The starting design is a 76-residue helical minibinder directed at a histidine kinase from Methanolobus, or possibly one domain of it.

Target: MRETENAELECALKQKDVLEILELRVKALEMLLDNSGIIAFIRKENGKVEFVSSSIEELGYKTEDFSSGKVNFKELVHPDDLDRVVLELKENALEGAAGLSQKYRIRTKKEHVRTVEEKTTFIRDENGIVAYIVGILTDITDN

Starting design: SEKPLYEMAVAYLMLKVLRANVIKDEEFEKIIDEKLKEAEEEKKKPRKNPEEYLESAEFIIDLADEVIAEIIKRLQ

Here is the predicted structure of the unmutated complex.
């Protein structure tokens, strides 16, 4: 199974088909994330999710809940932490920071509370405006 | 304009995931760390015009592709 998937990826990379290159990168990312159990997002500053790893399903959410816009990233954040998390993100975005690390609580779909550490990288456009936010969440509830 | 930025976001996430999820191989970890450092330095370069910004995005995307190719070689 893994040897077949690796051979498929290698073949696509060597061919460098322009029409399929982004799709192959996203598929490789999905495979790596599925094997790792890492919860990761690519999102806009307003909380719209452009990509989320399938490991989000361990928290009871479907990936399509986020991609369709039914669930905004801010809805994941515990209400008591939301204002602080948003303010810290906004301040670092405005200051031109490359990223930040945040610890905050989230609610699973079944309303259980987990504590996470998010390590965030900002992707900025030519004017320095945040275009995308890349975040990896680590559950630290039992640490 | 936004498509190259999204591709850059994907490349950054791939590099971070590969660093966290890589085969326990000290030489490979160094390669990934070097590529991440190159990506961060390229991201910090001052913008001069849209063409140079696109070139920087393509450079960072190529770094991620190089790491993927190296993984494929080591799995063979």
């Amino acid at each position: 199974m893994r040897e077949t998937e690796n051979a498929e990826l290698e073949c696509a990379l060597k061919q460098k088909d322009v029409l399929e290159i982004l799709e192959l990168r996203v598929k490789a990312l999905e495979m790596l994330l599925d094997n790792s159990g890492i919860i990761a997002f690519i999102r806009k500053e307003n909380g719209k999710v452009e990509f989320v790893s399938s490991s989000i399903e361990e928290l009871g959410y479907k990936t399509e809940d986020f991609s369709s816009g039914k669930v905004n990233f801010k809805e994941l954040v515990h209400p008591d932490d939301l204002d602080r998390v948003v303010l810290e993100l906004k301040e670092n975005a405005l200051e031109g920071a490359a990223g930040l690390s945040q610890k905050y609580r989230i609610r699973t779909k079944k309303e259980h509370v987990r504590t996470v550490e998010e390590k965030t990288t900002f992707i900025r456009d030519e004017n320095g405006i945040v275009a995308y936010i890349v975040g990896i969440l680590t559950d630290i509830t039992d640490n | 304009s936004e498509k190259p930025l999204y591709e850059m976001a994907v490349a950054y996430l791939m590099l971070k995931v590969l660093r966290a999820n890589v085969i326990k191989d000290e030489e490979f970890e160094k390669i990934i760390d070097e590529k991440l450092k190159e990506a961060e330095e390229e991201k910090k370069k001052p913008r001069k015009n849209p063409e140079e910004y696109l070139e920087s995005a393509e450079f960072i995307i190529d770094l991620a592709d190089e790491v993927i190719a190296e993984i494929i070689k080591r799995l063979q």

The binder's first helix lies across a target helix and the neighbouring sheet, with Leu13 among the target's Leu29, Ala40, Ile42, Phe51, Val134 and Ile136. Its second helix reaches the sheet through Lys43, and its third meets target Arg25 and the loop at Asp125 and Glu126. Every structure and binding effect here is computed, and none is measured. Edits are always in the binder, and the residues they touch are the target's.

## Position 9

Ala9, in the first helix, rests against Ile42 and Tyr132. Is Ala9→Phe predicted to leave binding intact?

No, it impairs predicted binding, and the starting design remains the current lead. The variant has no reliable pose, so its contacts are unknown. A phenyl ring probably needs more room than the sheet allows.

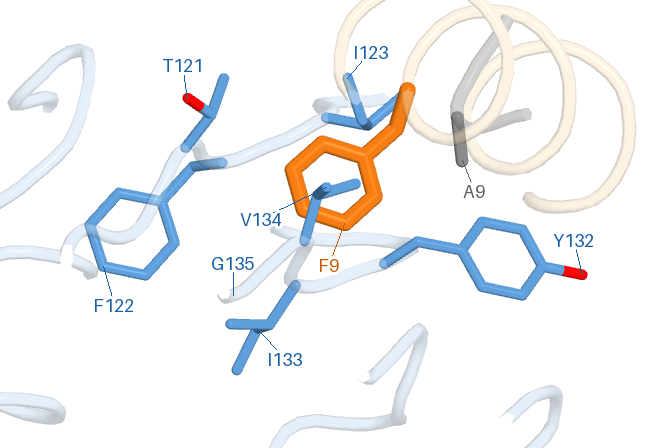
Ala9→Phe overlaid on the earlier pose near Ile123, Tyr132 and Val134, with the old side chain gray, the new one orange and target residues blue. Throughout, dashed lines are the polar contacts of just the one model drawn; the text follows the consensus of the predictions, so the two can differ.

## Positions 9 and 47

Ala9 lies on Ile42 and Tyr132, while Arg47, in a loop, grazes Glu126. Should Ala9→Leu/Arg47→Glu retain, exceed or fall short of the current lead's binding?

It is predicted to fall short and finds no convincing placement. Crowding by leucine or repulsion between glutamates could each be responsible.

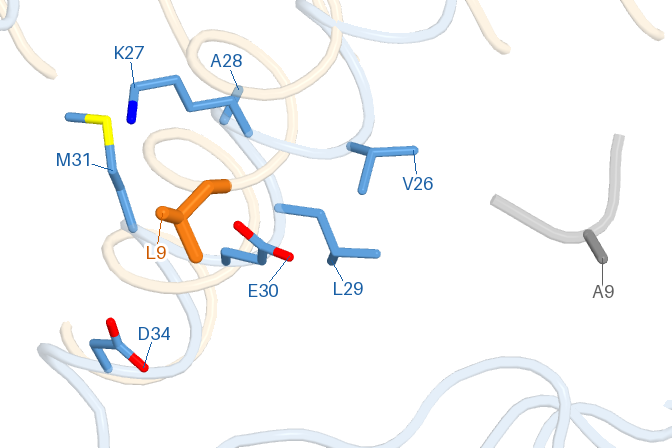
Ala9→Leu overlaid on the earlier pose, with target Val26, Leu29 and Glu30.

## Positions 6 and 47

Tyr6, in the first helix, leans on Ile42 and Tyr132, and Arg47 just reaches Glu126. Would Tyr6→His/Arg47→Lys be expected to bind less well than the current lead?

Yes, less well, with an uncertain pose. Lysine preserves the charge, so histidine's smaller, more polar ring is a plausible cause, though neither edit is tried alone.

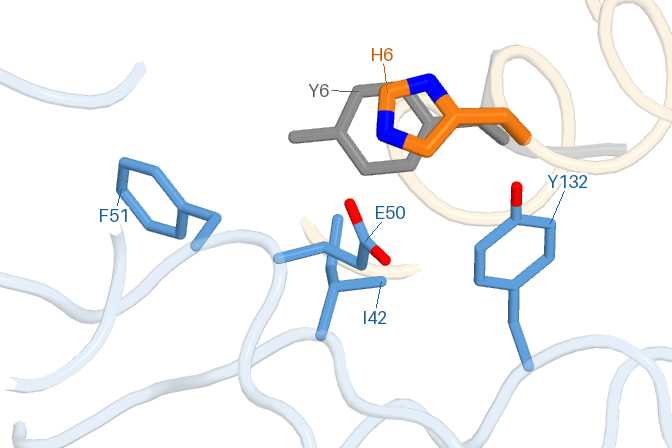
Tyr6→His with target Ile42, Glu50, Phe51 and Tyr132.

## Position 8

Met8, in the first helix, only brushes Ile123. Does Met8→Gln leave modelled binding intact?

No, it impairs it, and no dependable pose emerges. So light a contact does little to explain the loss.

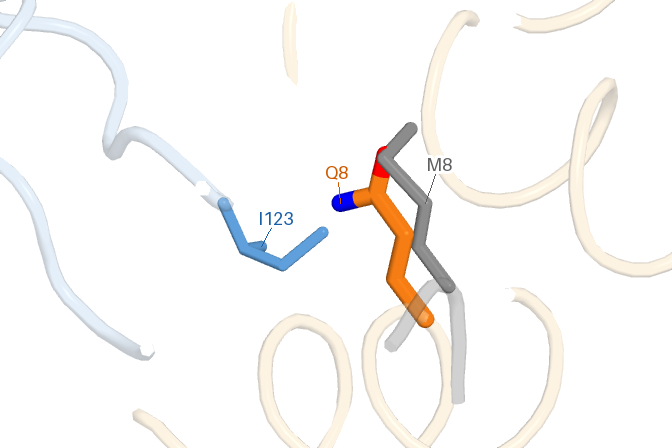
Met8→Gln beside target Ile123.

## Position 10

Val10, in the first helix, sits against Arg25 and Val26. Does Val10→Met retain, exceed or fall short of the current lead's predicted binding?

It exceeds it and becomes the current lead. Met10 reaches Ile42 and Phe51, and the pose shifts. Binder Lys43 gains Ile123, while Leu5 leaves Ile123 and Ala131 and Glu7 leaves Leu22. The gain may owe as much to this reseating as to methionine's longer hydrophobic reach.

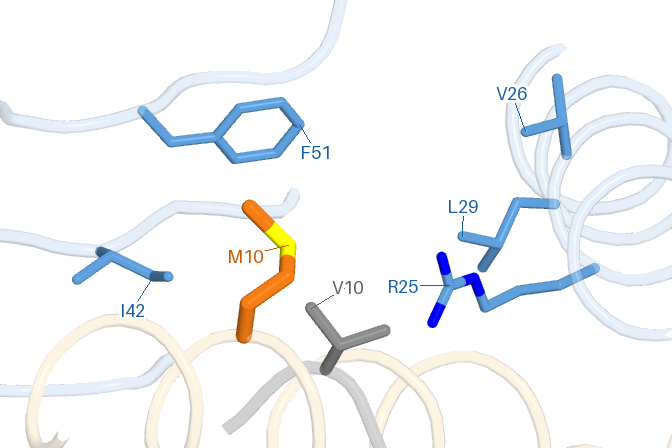
Val10→Met with target Arg25, Val26, Ile42 and Phe51.

## Position 65

In the shifted pose, Asp65 of the third helix hardly reaches Arg25. Would Asp65→Glu be predicted to bind less well?

No, it would bind far better, and it is carried forward. Glu65 forms a salt bridge with Arg25 and the pose shifts again. Binder Lys3 pairs with Glu23, Tyr6 hydrogen-bonds to Glu30 and Glu7 meets Val26, while Met14 leaves Arg25 and Lys16 loses its hydrogen bond to Thr121. The extra methylene may allow the charges to pair in a pose that suits the first helix.

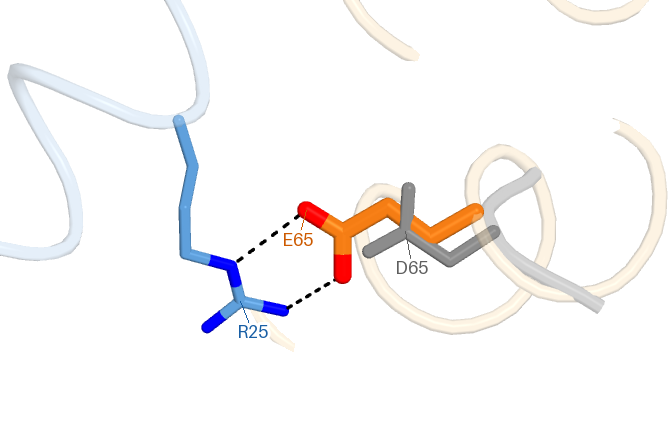
Asp65→Glu beside target Arg25, with the old binder overlaid on the new pose.

## Positions 7 and 9

Glu7, in the first helix, now lies along Leu22 and Val26, and Ala9 still faces Ile42 and Tyr132. Is binding expected to stay intact with Glu7→His/Ala9→Arg?

No, predicted binding suffers heavily and the pose is unresolved. A long, charged arginine seems ill suited to alanine's snug hydrophobic site, but histidine may contribute.

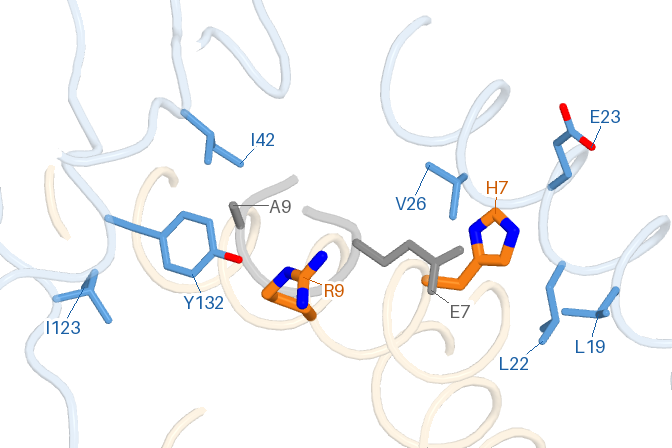
Glu7→His/Ala9→Arg with target Leu22, Val26, Ile42 and Tyr132.

## Positions 9 and 13

Ala9 touches Ile42 and Tyr132, and Leu13 nestles among Leu33, Ala40, Phe41, Ile42, Phe51 and Val134. Should Ala9→Leu/Leu13→Tyr match, exceed or fall short of the current lead?

Its predicted binding falls far short, without a trustworthy pose. Both edits add bulk to the same helix face, and either could wedge it off the sheet.

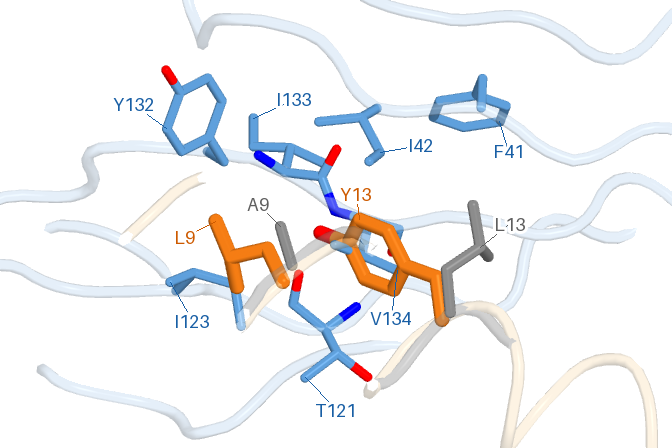
Ala9→Leu/Leu13→Tyr overlaid on the earlier pose, with target Ile42, Tyr132 and Val134.

## Position 58

Glu58, in the third helix, touches Leu22 and forms a salt bridge with Arg25. Would Glu58→Val be expected to bind less well?

No, about as well, and the current lead stands. Val58 keeps Leu22 but gives up the bridge, and binder Ile61 slips off Val26. The bridge appears dispensable, perhaps because Glu65 already pairs with Arg25.

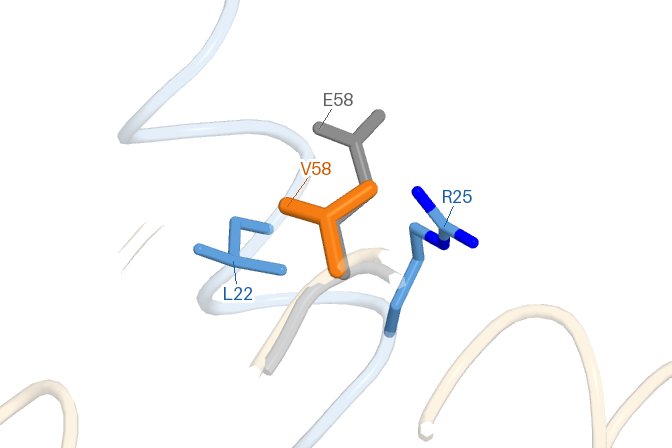
Glu58→Val with target Leu22 and Arg25.

## Positions 13 and 65

Leu13 occupies the hydrophobic patch around Ala40, Ile42 and Phe51, and Glu65 pairs with Arg25. Does Leu13→Val/Glu65→Asp leave predicted binding intact?

No, it impairs it severely. Val13 holds only Ile42 and Val134, while Asp65 still bridges to Arg25. Binder Met10, Val17 and Lys43 lose contacts, though Tyr6 and Lys16 gain some. An underfilled patch is a likely cause, but the variant also undoes the very favorable edit at 65, so valine cannot take all the blame.

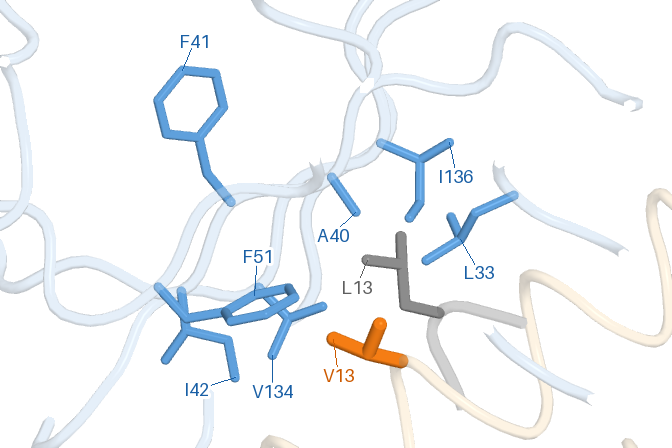
Leu13→Val with target Leu33, Ala40, Ile42, Phe51 and Val134.

## Position 7

Glu7 rests on the hydrophobic Leu22 and Val26. Does Glu7→Tyr retain, exceed or fall short of the current lead's modelled binding?

It exceeds it and takes over as the current lead. Tyr7 keeps both neighbours and adds Glu23, although binder Lys3 loses its bridge to Glu23 and Ile61 leaves Val26. A ring probably covers this surface better than a carboxylate, and the edit removes a negative charge near Glu23.

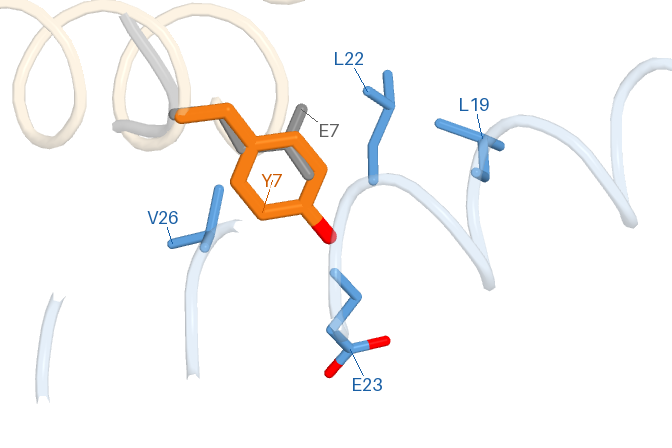
Glu7→Tyr with target Leu19, Leu22, Glu23 and Val26.

## Position 16

Lys16, in the first helix, lies against Ile136. Would Lys16→Glu be predicted to bind less well?

No, about as well, and it is not adopted. Glu16 trades Ile136 for a salt bridge with Lys119. Binder Tyr7 gains Leu19, and Tyr53 loses a hydrogen bond to the Arg124 backbone. These gains and losses may roughly cancel.

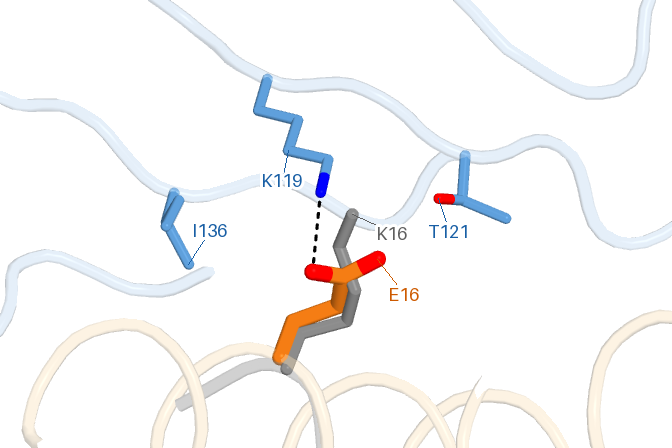
Lys16→Glu with target Lys119, Thr121 and Ile136.

## Position 10 again

Met10 now contacts Val26, Glu30, Ile42 and Phe51. Is Met10→Leu expected to leave binding intact?

Yes, essentially untouched, and methionine stays. Leu10 exchanges Phe51 for Leu33. Binder Lys3 and Tyr7 make polar contacts with Glu23, and Tyr53 swaps its backbone hydrogen bonds for one to Glu126. The site seems to accept different hydrophobic shapes.

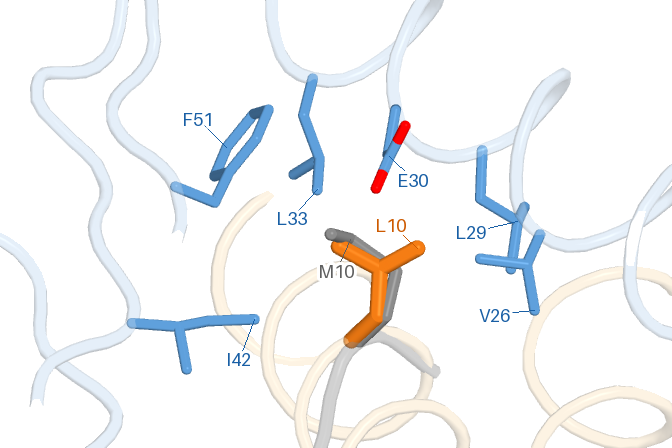
Met10→Leu with target Val26, Glu30, Leu33, Ile42 and Phe51.

## Position 51

Glu51, in the third helix, has no lasting contact with the target. Should Glu51→Asp retain, exceed or fall short of the current lead's binding?

It is predicted to retain it, and the current lead is unchanged. Asp51 also stays clear of the target, so shortening the side chain presumably costs little.

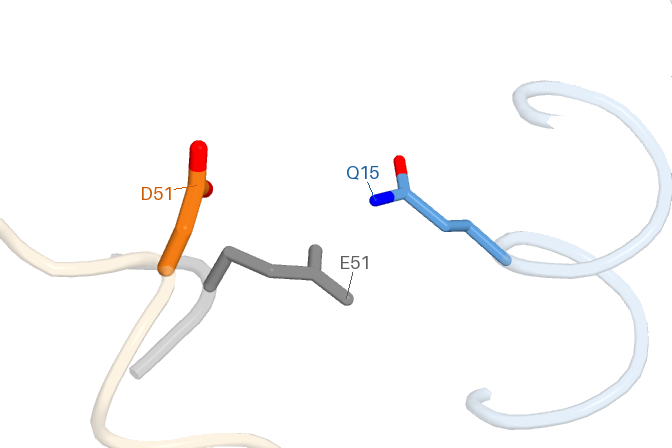
Glu51→Asp with target Gln15.

## Position 43

Lys43, in the second helix, lies over Thr121 and Ile123 and hydrogen-bonds to the Phe122 backbone. Would Lys43→Met be expected to bind less well?

No, it would bind better, and it becomes the current lead. Met43 keeps only Ile123. Binder Ile61 regains Val26, while Tyr53 lets go of Arg124 and Asp125. The contacts hardly explain the gain, though an uncharged chain may be easier to bury against isoleucine.

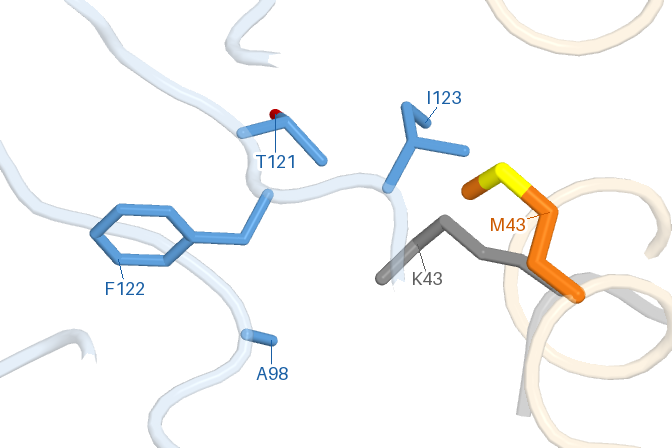
Lys43→Met with target Thr121, Phe122 and Ile123.

## Positions 16 and 21

Lys16 now skims Thr121 and Ile136. Further along the first helix, Asn21 touches Ile38 and hydrogen-bonds to the Ser36 backbone. Does Lys16→His/Asn21→Phe leave computed binding intact?

No, it impairs it. His16 meets Lys119 and Ile136, Phe21 keeps Ile38 without the hydrogen bond, and binder Ile68 leaves Leu32. Losing asparagine's polar anchor may be the cost, but the edits are not separated.

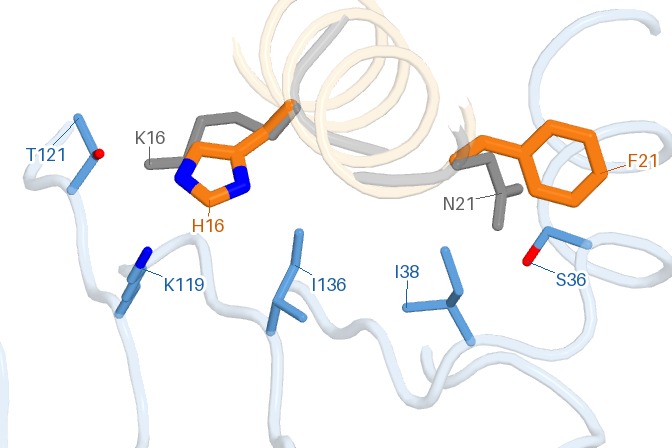
Lys16→His/Asn21→Phe with target Ser36, Ile38, Lys119 and Ile136.

## Position 61

Ile61, in the third helix, sits against Leu22, Arg25 and Val26. Does Ile61→Val retain, exceed or fall short of the current lead's predicted binding?

It retains it, and isoleucine stays. Val61 keeps Leu22 and Arg25 and trades Val26 for Leu29, suggesting that either branched side chain covers this helix adequately.

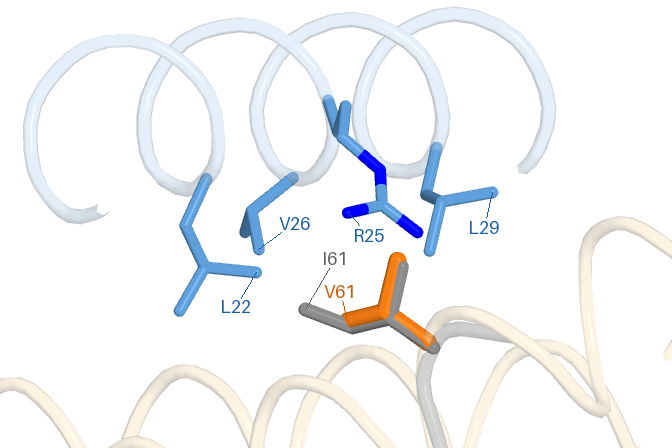
Ile61→Val with target Leu22, Arg25, Val26 and Leu29.

## Positions 10 and 16

Met10 touches Val26, Glu30, Leu33, Ile42 and Phe51, while Lys16 grazes Thr121 and Ile136. Would Met10→Val/Lys16→Glu be predicted to bind less well?

No, it would bind better, and both edits are kept. Val10 gives up Leu33 and Phe51 but gains Leu29, and Glu16 forms a salt bridge with Lys119. Binder Tyr6 gains Glu50 and Ile61 gains Leu29. Neither edit earns the credit alone: Glu16 made little difference earlier, and valine trailed methionine in the starting design. Their value seems to depend on the surrounding residues and pose.

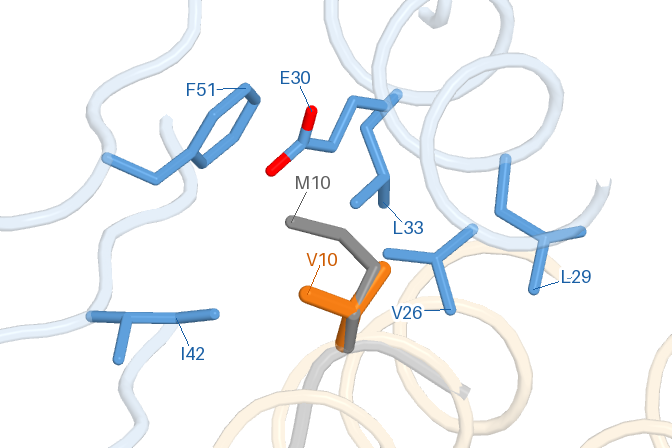
Met10→Val with target Val26, Leu29, Glu30 and Ile42.

## What the target wants

This last variant is the best overall, with a confidently modelled interface and far better predicted binding than the start. Its net edits are Glu7→Tyr/Lys16→Glu/Lys43→Met/Asp65→Glu.

Final design: SEKPLYYMAVAYLMLEVLRANVIKDEEFEKIIDEKLKEAEEEMKKPRKNPEEYLESAEFIIDLAEEVIAEIIKRLQ

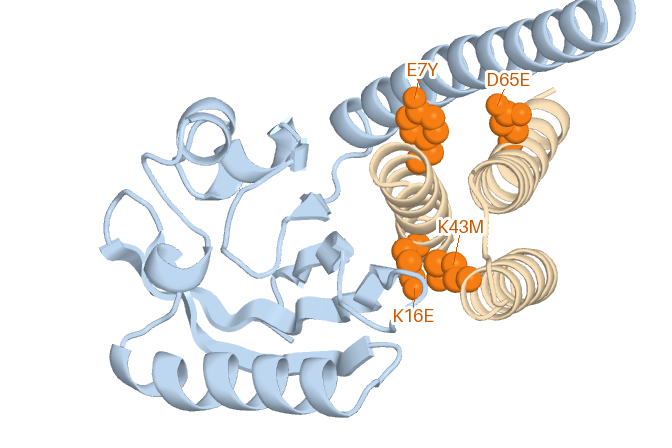
The final complex, with the target pale blue, the binder pale orange and side chains that differ from the start as orange spheres.

The predictions favor a first helix fitted closely to the target's hydrophobic surface: small Ala9 against Ile42 and Tyr132, medium-sized Leu13 in the patch around Ala40 and Phe51, and Tyr7 over Leu22 and Val26. Binder position 10 accepts valine, leucine or methionine, with the preference depending on context.

Around that core, they favor Glu65 opposite target Arg25, the largest single gain, and uncharged Met43 on target Ile123. Glu16 suits target Lys119, though a benefit appears only alongside Val10. Binder positions 51, 58 and 61 tolerate the substitutions tried.

The predictions argue against bulk at binder position 9 and glutamine at 8. They also caution against resizing Leu13 or replacing Tyr6 or Asn21, although that evidence comes only from paired edits.